# A nanobody against an Actinophytocola anti-sigma factor antagonist

The target is an anti-sigma factor antagonist from Actinophytocola, possibly a single domain of that protein. Its site combines a helical surface with an adjoining loop.

Target sequence: MSSGELLTVRKDLRDEALVVHVAGEVDLATTLSLGEELAGVEHTVSPPARIVVDTTDVTFLASAGLSLLMDLHQRCAGAGVELRVVAGNRVVRRTLDLSGLTPILNVVDDMDAALAPA

Starting nanobody: QVQLVESGGGLVQAGASLRLSCAASGSFDGIKIYAMGWYRQAPGKQRELVAAIAYFDGKTNYADSVKGRFTISRDRAKNMVYLQMNSLKPEDTAVYYCNFMYAEDGDFNVSWGQGTQVTVSS

Modelled complex:
């Protein structure tokens, strides 16, 4: 099995959001699986409900994972659905900051901020 | 590969305006553009974000130091990004760089320009 033994995805549909909890390594070996888990999620909720990608337990985020997040951002924008990304851990936050994507993605520090009213 | 060329820099007095342009060229086959940005670097300092704009929906983000004075925009048809800089201050003096953030072959890439000098005298 790919590095995917180190990647898990759990989806939690709530009244205010679909929360996608991602844990482990996001790299070339795991991005196909993560991409499949994210496919179509922008259609699972109606505004003001949103999509939250929780990266709290992500231990590594490669450049292919950045592309998945940006692809999701664009799909959500096209569907009129808000996306928030929880990136409270230093590993993910540094990768987002170095890539220049933090100002583009709606990045928050924790789940409380992700679920807070607009 | 996407190549970027900045233009529009120069020497101006405090309070003046400048408009920077960034032209992207090269092959766009298989490229999905995510966002464009302007960064600046003053002597002895690290490169810092000035403004960024999402390619698809036009969502913008600005450094606090430039909010209300600078405006980023883009022309998707021409693959151009612009920075309108109003009410310039001496502390805006820096080399300004544009970048494009994109996917190529499913992988995230960033291309940077070589920079354009902006100098604001008091």
């Amino acid at each position: 099995m790919s590095s995917g033994e180190l990647l898990t995805v759990r989806k939690d549909l709530r009244d205010e959001a679909l929360v996608v909890h991602v844990a482990g390594e996001v790299d070339l070996a795991t991005t196909l699986s993560l991409g499949e888990e994210l496919a179509g999620v922008e259609h699972t909720v109606s505004p003001p409900a949103r999509i939250v990608v929780d990266t709290t337990d992500v231990t590594f985020l490669a450049s292919a994972g950045l592309s998945l997040l940006m692809d999701l951002h664009q799909r959500c924008a096209g569907a009129g659905v808000e996306l928030r990304v929880v990136a409270g851990n230093r590993v993910v936050r540094r990768t987002l900051d170095l890539s220049g994507l933090t100002p583009i993605l709606n990045v928050v520090d924790d789940m409380d901020a992700a679920l807070a009213p607009a | 590969q996407v190549q970027l060329v900045e233009s529009g820099g120069g020497l101006v007095q405090a309070g003046a305006s400048l408009r920077l342009s960034c032209a992207a060229s090269g092959s766009f086959d298989g490229i999905k553009i995510y966002a464009m940005g302007w960064y600046r670097q003053a002597p002895g300092k690290q490169r810092e974000l000035v403004a960024a704009i999402a390619y698809f929906d036009g969502k913008t983000n600005y450094a606090d130091s430039v909010k209300g004075r600078f405006t980023i925009s883009r022309d998707r048809a021409k693959n151009m990004v612009y920075l309108q800089m109003n009410s310039l201050k001496p502390e805006d003096t820096a080399v300004y760089y544009c970048n494009f953030m994109y996917a190529e072959d499913g992988d995230f890439n960033v291309s940077w320009g070589q920079g354009t000098q902006v100098t604001v005298s008091s």

Numbering runs sequentially along each chain and follows no antibody scheme. All structures and binding effects here are computed predictions, with no experimental measurements behind them.

The target's helical surface runs from S63 to G78, mixing polar residues such as S67, D71 and Q74 with nonpolar L66 and M70. Nearby, helical S99 gives way to a largely nonpolar loop containing G100, L101, P103 and I104. Each trial mutates the binder and is compared with the current lead, the best design up to that point.

## CDR1 and CDR3 along the helix

Q: Would the Y34F variant bind the target more weakly than the starting design, or more strongly?

A: More weakly, the prediction says. Binder Y34, in CDR1, rests against target S67, M70, D71 and Q74, and hydrogen bonds to D71 and the backbone of S67. Phenylalanine keeps the ring but lacks the hydroxyl, and the variant cannot be placed reliably on the target. The hydroxyl probably helps anchor the ring on this partly polar surface.

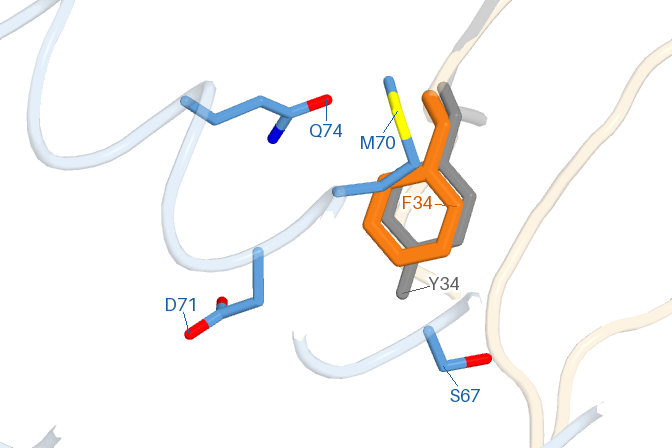
Y34F beside target S67, M70, D71 and Q74, with the old side chain gray, the new one orange and target residues blue. The close-ups each come from a single predicted structure, whose polar contacts are dashed; the discussion ignores those that don't recur across predictions.

Q: What's the binding verdict on I33T/F108L?

A: Unfavorable: weaker predicted binding. Binder I33 in CDR1 only grazes target Q74, while F108 in CDR3 nestles against target S63, L66, S99 and L101 and makes a backbone hydrogen bond to S67. No dependable binding pose emerges for the variant. Losing the large ring is a plausible cause, but the two mutations cannot be separated.

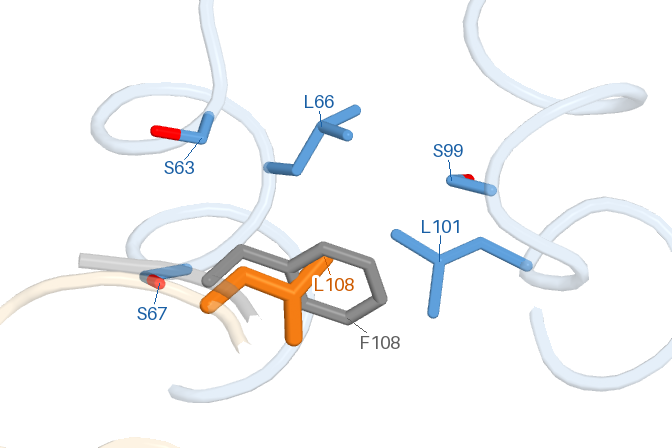
F108L near target S63, L66, S67, S99 and L101.

Q: How does D107E affect complex formation?

A: It is predicted to leave it essentially unaffected. Binder D107 in CDR3 hydrogen bonds to target S63 and the backbone of A64. The longer glutamate keeps only the S63 bond, so the second appears dispensable.

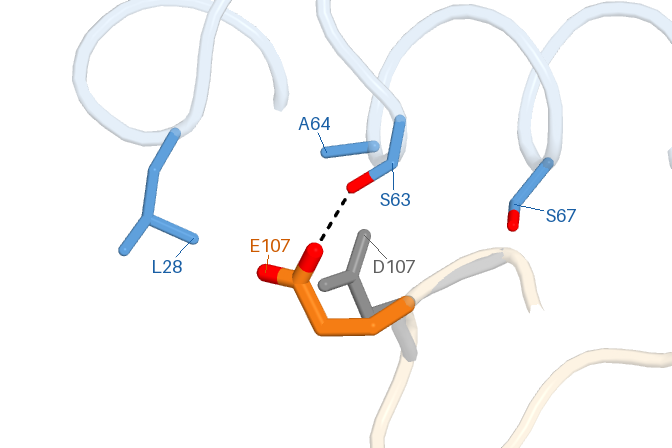
D107E with target L28, S63, A64 and S67.

Q: Would E104Y weaken binding or strengthen it?

A: Probably neither; the predictions are roughly equal. This CDR3 position makes no lasting target contact with either side chain. Elsewhere, binder D107 settles against target S63 and binder M101 loses touch with target G100, to no net effect.

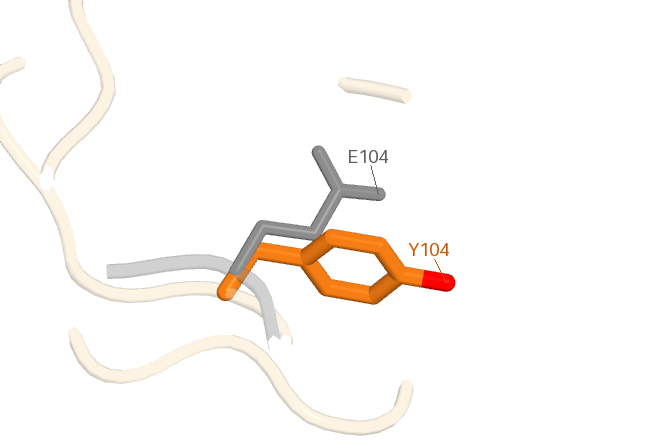
E104Y, with no target residue near enough to draw.

Q: What's the verdict on D107S?

A: Indifferent: no real change in predicted binding. Serine gives up both of the aspartate's hydrogen bonds and only brushes target S63 and S67. Binder F108 gains a backbone-to-backbone bond with target S63, which may compensate. Position 107 does not seem to need an acid.

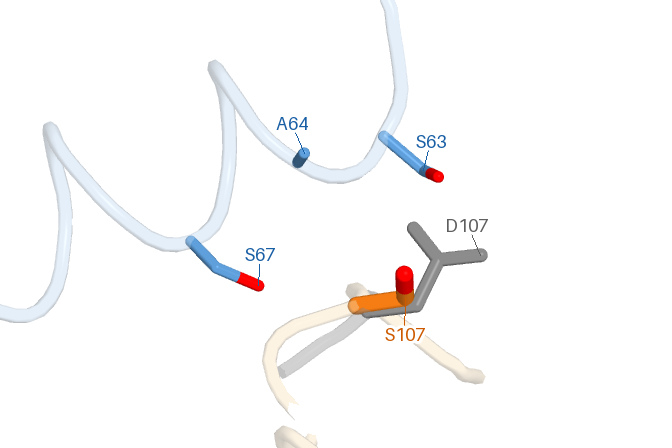
D107S beside target S63, A64 and S67.

Q: What does Y34G do to complex formation?

A: Complex formation is predicted to be disfavored. Glycine removes both the ring that covers target M70 and its neighbors and the hydroxyl available to D71. The model finds no convincing pose, consistent with the loss of an anchor.

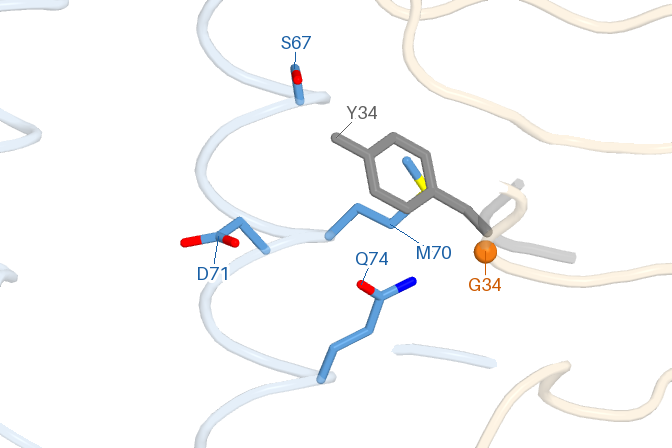
Y34G facing target S67, M70, D71 and Q74.

## CDR2 and CDR3 at the helix end and the loop

Q: Would F56Y bind more weakly or more strongly than the current lead?

A: Most likely about equally, by prediction. Binder F56 in CDR2 lies over target Q74, A77 and G78, and tyrosine covers the same residues. Its hydroxyl finds no partner, and binder N61 loses a hydrogen bond to the backbone of target P103. The starting design remains the current lead.

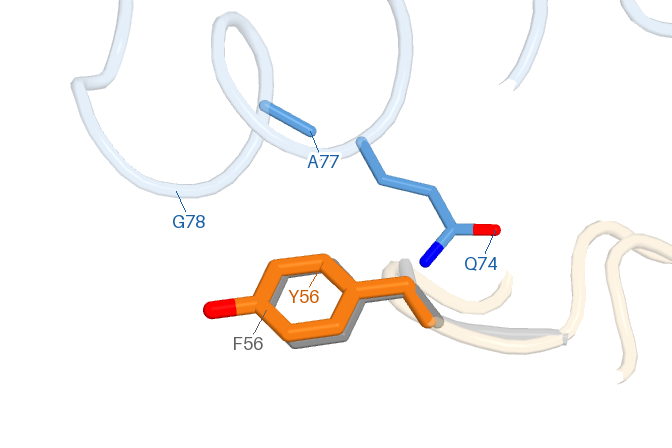
F56Y over target Q74, A77 and G78.

Q: What's the binding verdict on F108V?

A: Unfavorable: binding is expected to weaken, and the pose becomes uncertain. This time binder position 108 changes alone. Short, branched valine probably cannot fill the space that phenylalanine occupies among target S63, L66, S99 and L101.

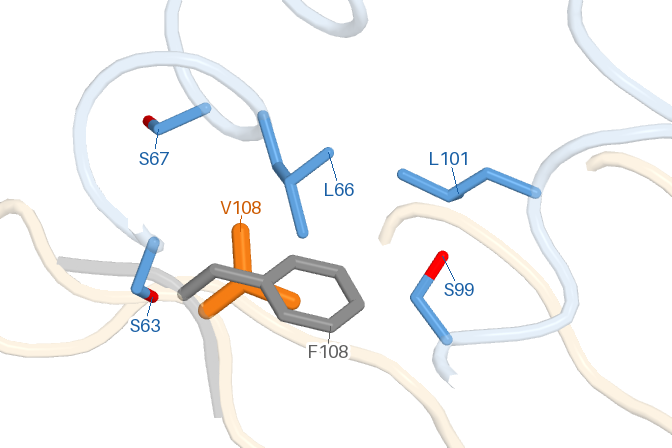
F108V with target S63, L66, S67, S99 and L101.

Q: What is the effect of N61W on complex formation?

A: Complex formation is predicted to be favored. Binder N61 in CDR2 touches target P103 and hydrogen bonds to its backbone. Tryptophan keeps the contact without the bond, and binder A35 loses contact with target I104. Aromatic rings sit well against proline, so the broad indole face may outweigh both losses. N61W is carried forward.

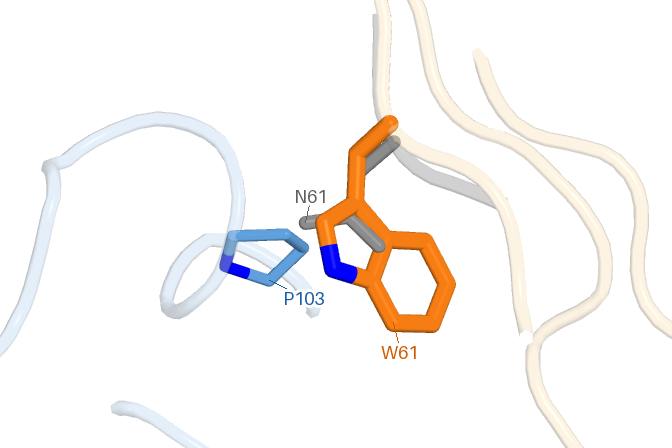
N61W next to target P103.

Q: Would M101K bind more weakly than this new lead, or more strongly?

A: More strongly, according to the model. At this CDR3 position, methionine and lysine both lie against target G100 and L101, which lysine's long hydrocarbon stem allows. The one new contact is elsewhere: binder K59 hydrogen bonds to the backbone of target I104. That may contribute, though the contacts at position 101 do not explain the gain. M101K joins the current lead.

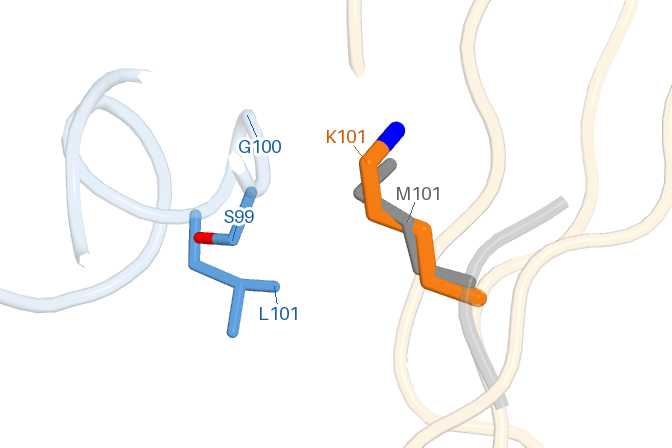
M101K beside target S99, G100 and L101.

## The middle of the helix and the flanking contacts

Q: What's the verdict on Y34Q?

A: Unfavorable: weaker computed binding. Glutamine keeps the hydrogen bond to the backbone of target S67 and still touches S67 and M70, but no longer engages D71 or Q74. Binder D57 gains a bond to target H73, while binder F56 loses target A77. Taken with Y34F and Y34G, this suggests that the position needs ring and hydroxyl together.

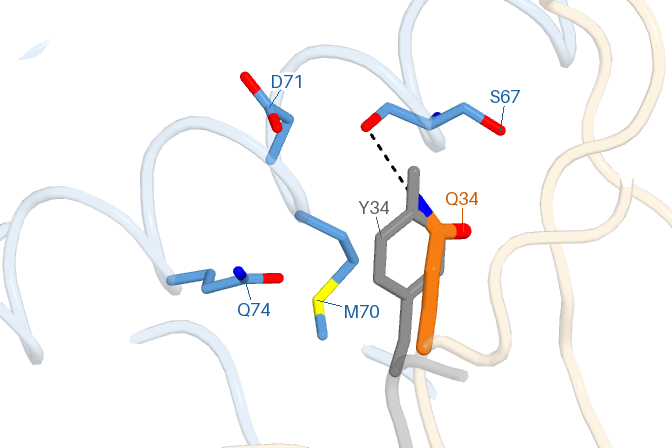
Y34Q with target S67, M70, D71 and Q74.

Q: How does F56W/K101R affect complex formation?

A: Complex formation is predicted to be strongly disfavored. Tryptophan at binder position 56 keeps target Q74 but loses A77 and G78. Arginine at position 101 stays on target G100 and bonds to the backbone of S99, but leaves L101. Binder D107 also loses its bond to target A64. Both larger side chains may fit less closely, and neither can be blamed alone.

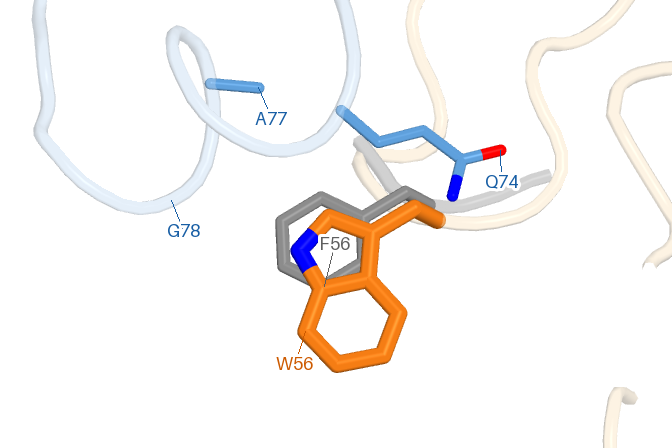
F56W beside target Q74, A77 and G78.

Q: Would K59E/F108L bind more weakly or more strongly?

A: Far more weakly, by prediction, and with no trustworthy pose. K59E reverses the charge of the CDR2 residue that bonds to the backbone of target I104, while F108L removes the ring beside target L66 and L101. Either could be costly.

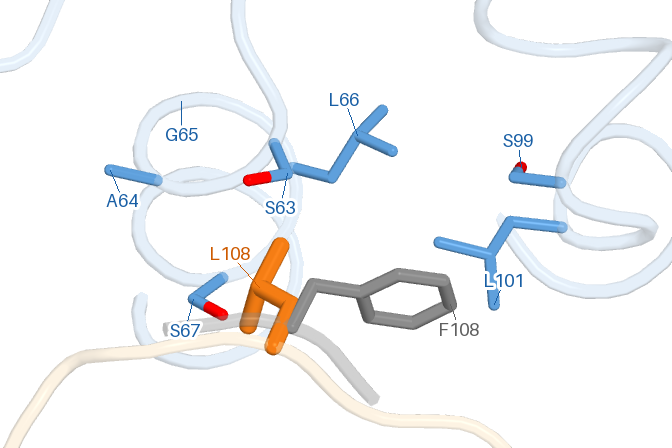
F108L, with the variant overlaid on the earlier design's pose, near target S63, A64, G65, L66, S67, S99 and L101.

Q: What's the binding verdict on K59D?

A: Very unfavorable: much weaker predicted binding, with no reliable placement on the target. Lysine can donate a hydrogen bond to the backbone carbonyl of target I104, whereas aspartate is shorter and offers only acceptor oxygens. An acid seems poorly suited here, which could also account for part of the previous result.

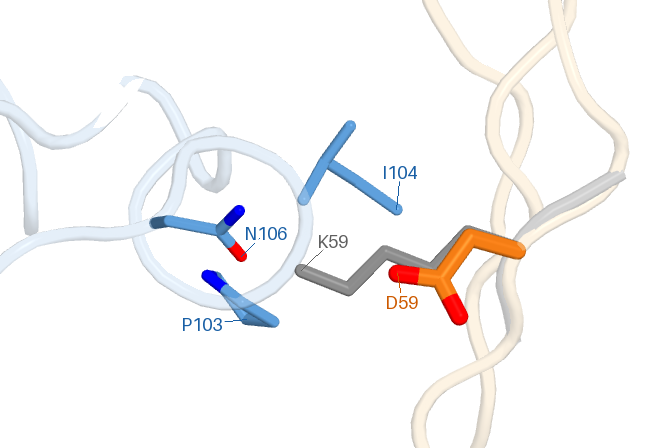
K59D, with the variant overlaid on the earlier design's pose, near target P103, I104 and N106.

## Within the CDR loops

Q: What does A54G/Y55N do to complex formation?

A: Complex formation is predicted to be favored. In CDR2, binder A54 rests on target I104, which glycine only skims, and position 55 has no persistent contact before or after. Binder K59 now leans on target I104, and binder D57 trades contact with target A77 for a hydrogen bond to H73. The loop may be settling into a better fit, though neither mutation can take sole credit. Both are kept.

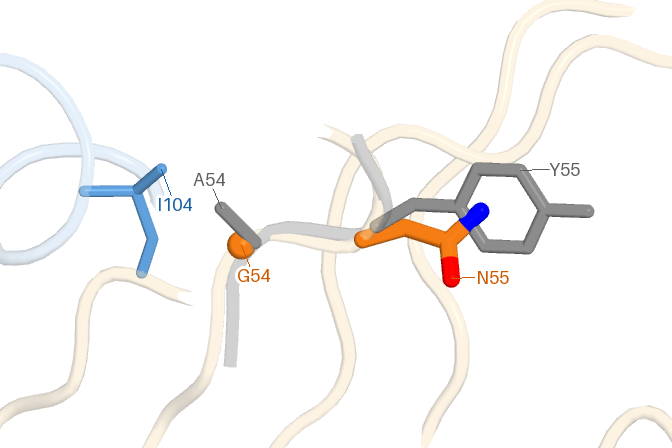
A54G/Y55N near target I104.

Q: Would A103G bind more weakly than the current lead, or more strongly?

A: More strongly, the model suggests. Alanine and glycine at this CDR3 position both make only glancing contact with target S67. However, binder Y34 gains a further hydrogen bond to S67, while binder F108 loses its backbone bond to it. Glycine's flexibility or small size may permit this rearrangement. A103G is carried forward.

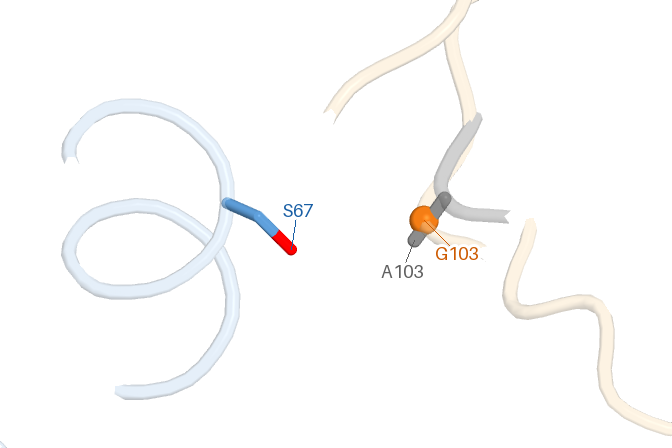
A103G beside target S67.

Q: What's the verdict on A52Y/F108H?

A: Very unfavorable: predicted binding falls sharply, and no credible pose is found. Binder A52 in CDR2 sits against target I104, where tyrosine may be too bulky. Histidine at position 108 brings a smaller, polar ring to target L66 and L101. Their separate effects are unknown.

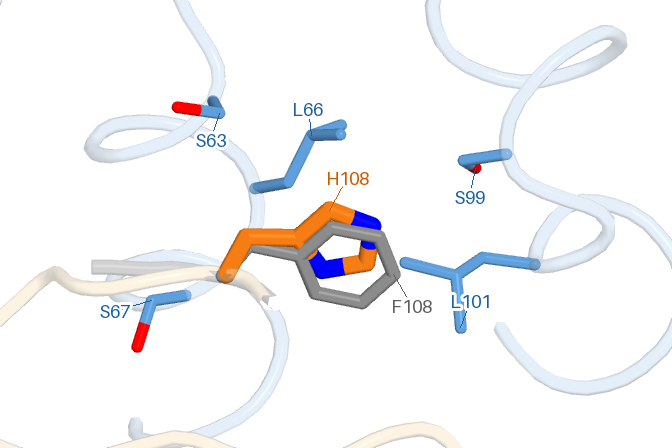
F108H, with the variant overlaid on the earlier design's pose, near target S63, L66, S67, S99 and L101.

Q: How does G106W affect complex formation?

A: Complex formation is predicted to be disfavored. Glycine and tryptophan at this CDR3 position both only brush target A64 and S67, so the contacts offer no explanation. The loop may need glycine's backbone freedom.

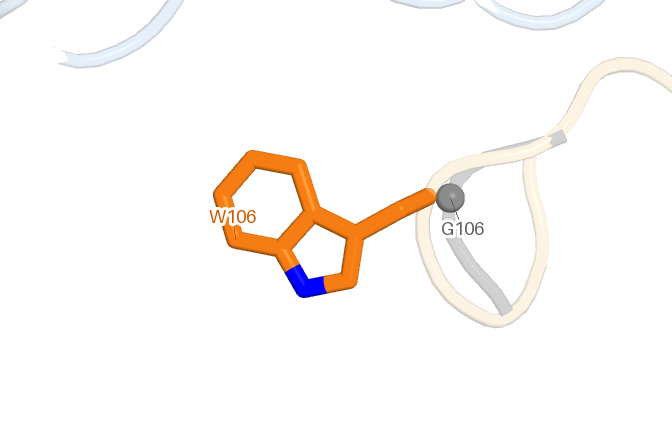
G106W, with no target residue close enough to be shown.

Q: Would K32Q weaken binding or strengthen it?

A: Probably neither; computed binding is about equal. Binder K32 in CDR1 forms a salt bridge with target D71 and touches Q74. Glutamine loses the bridge but keeps the Q74 contact and adds a hydrogen bond there, apparently an even trade. The current lead keeps K32.

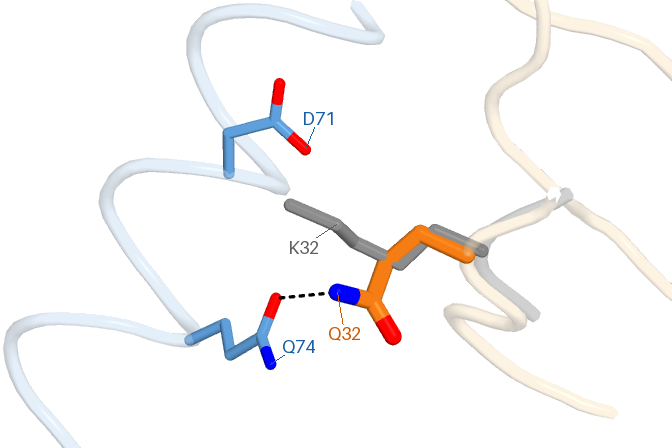
K32Q beside target D71 and Q74.

## The whole interface

The best design overall carries A54G/Y55N/N61W/M101K/A103G. It is predicted to bind far better than the starting nanobody, and its interface is modelled with confidence.

Final nanobody: QVQLVESGGGLVQAGASLRLSCAASGSFDGIKIYAMGWYRQAPGKQRELVAAIGNFDGKTWYADSVKGRFTISRDRAKNMVYLQMNSLKPEDTAVYYCNFKYGEDGDFNVSWGQGTQVTVSS

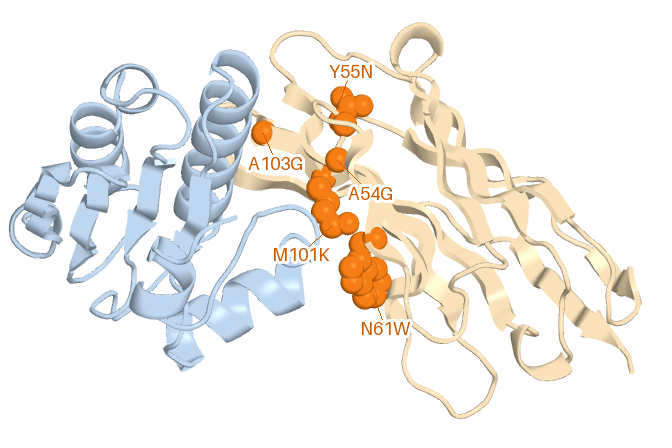
The final complex, with the target pale blue, the binder pale orange and side chains that differ from the start as orange spheres.

## What this target wants

The predictions favor two aromatic anchors on the binder. Y34 supplies a ring against target M70 and Q74 along with hydrogen bonds to S67 and D71, while F108 supplies a large nonpolar ring among target S63, L66, S99 and L101. Every variant that replaces either one fares worse.

At the target's loop, the predictions favor binder W61 against P103 and binder K101 along G100 and L101. At the helix end, phenylalanine or tyrosine at binder position 56 covers target Q74, A77 and G78, with binder D57 bonding to H73. Glycine is preferred at binder positions 103 and 106, as is the G54/N55 pair. Binder positions 32, 104 and 107 tolerate the substitutions tried.

The predictions argue against an acid at binder position 59, even though K59 is not among the final model's steady contacts. They also discourage shrinking either anchor and, less certainly because these changes come in pairs, adding bulk at binder positions 52, 56 or 101.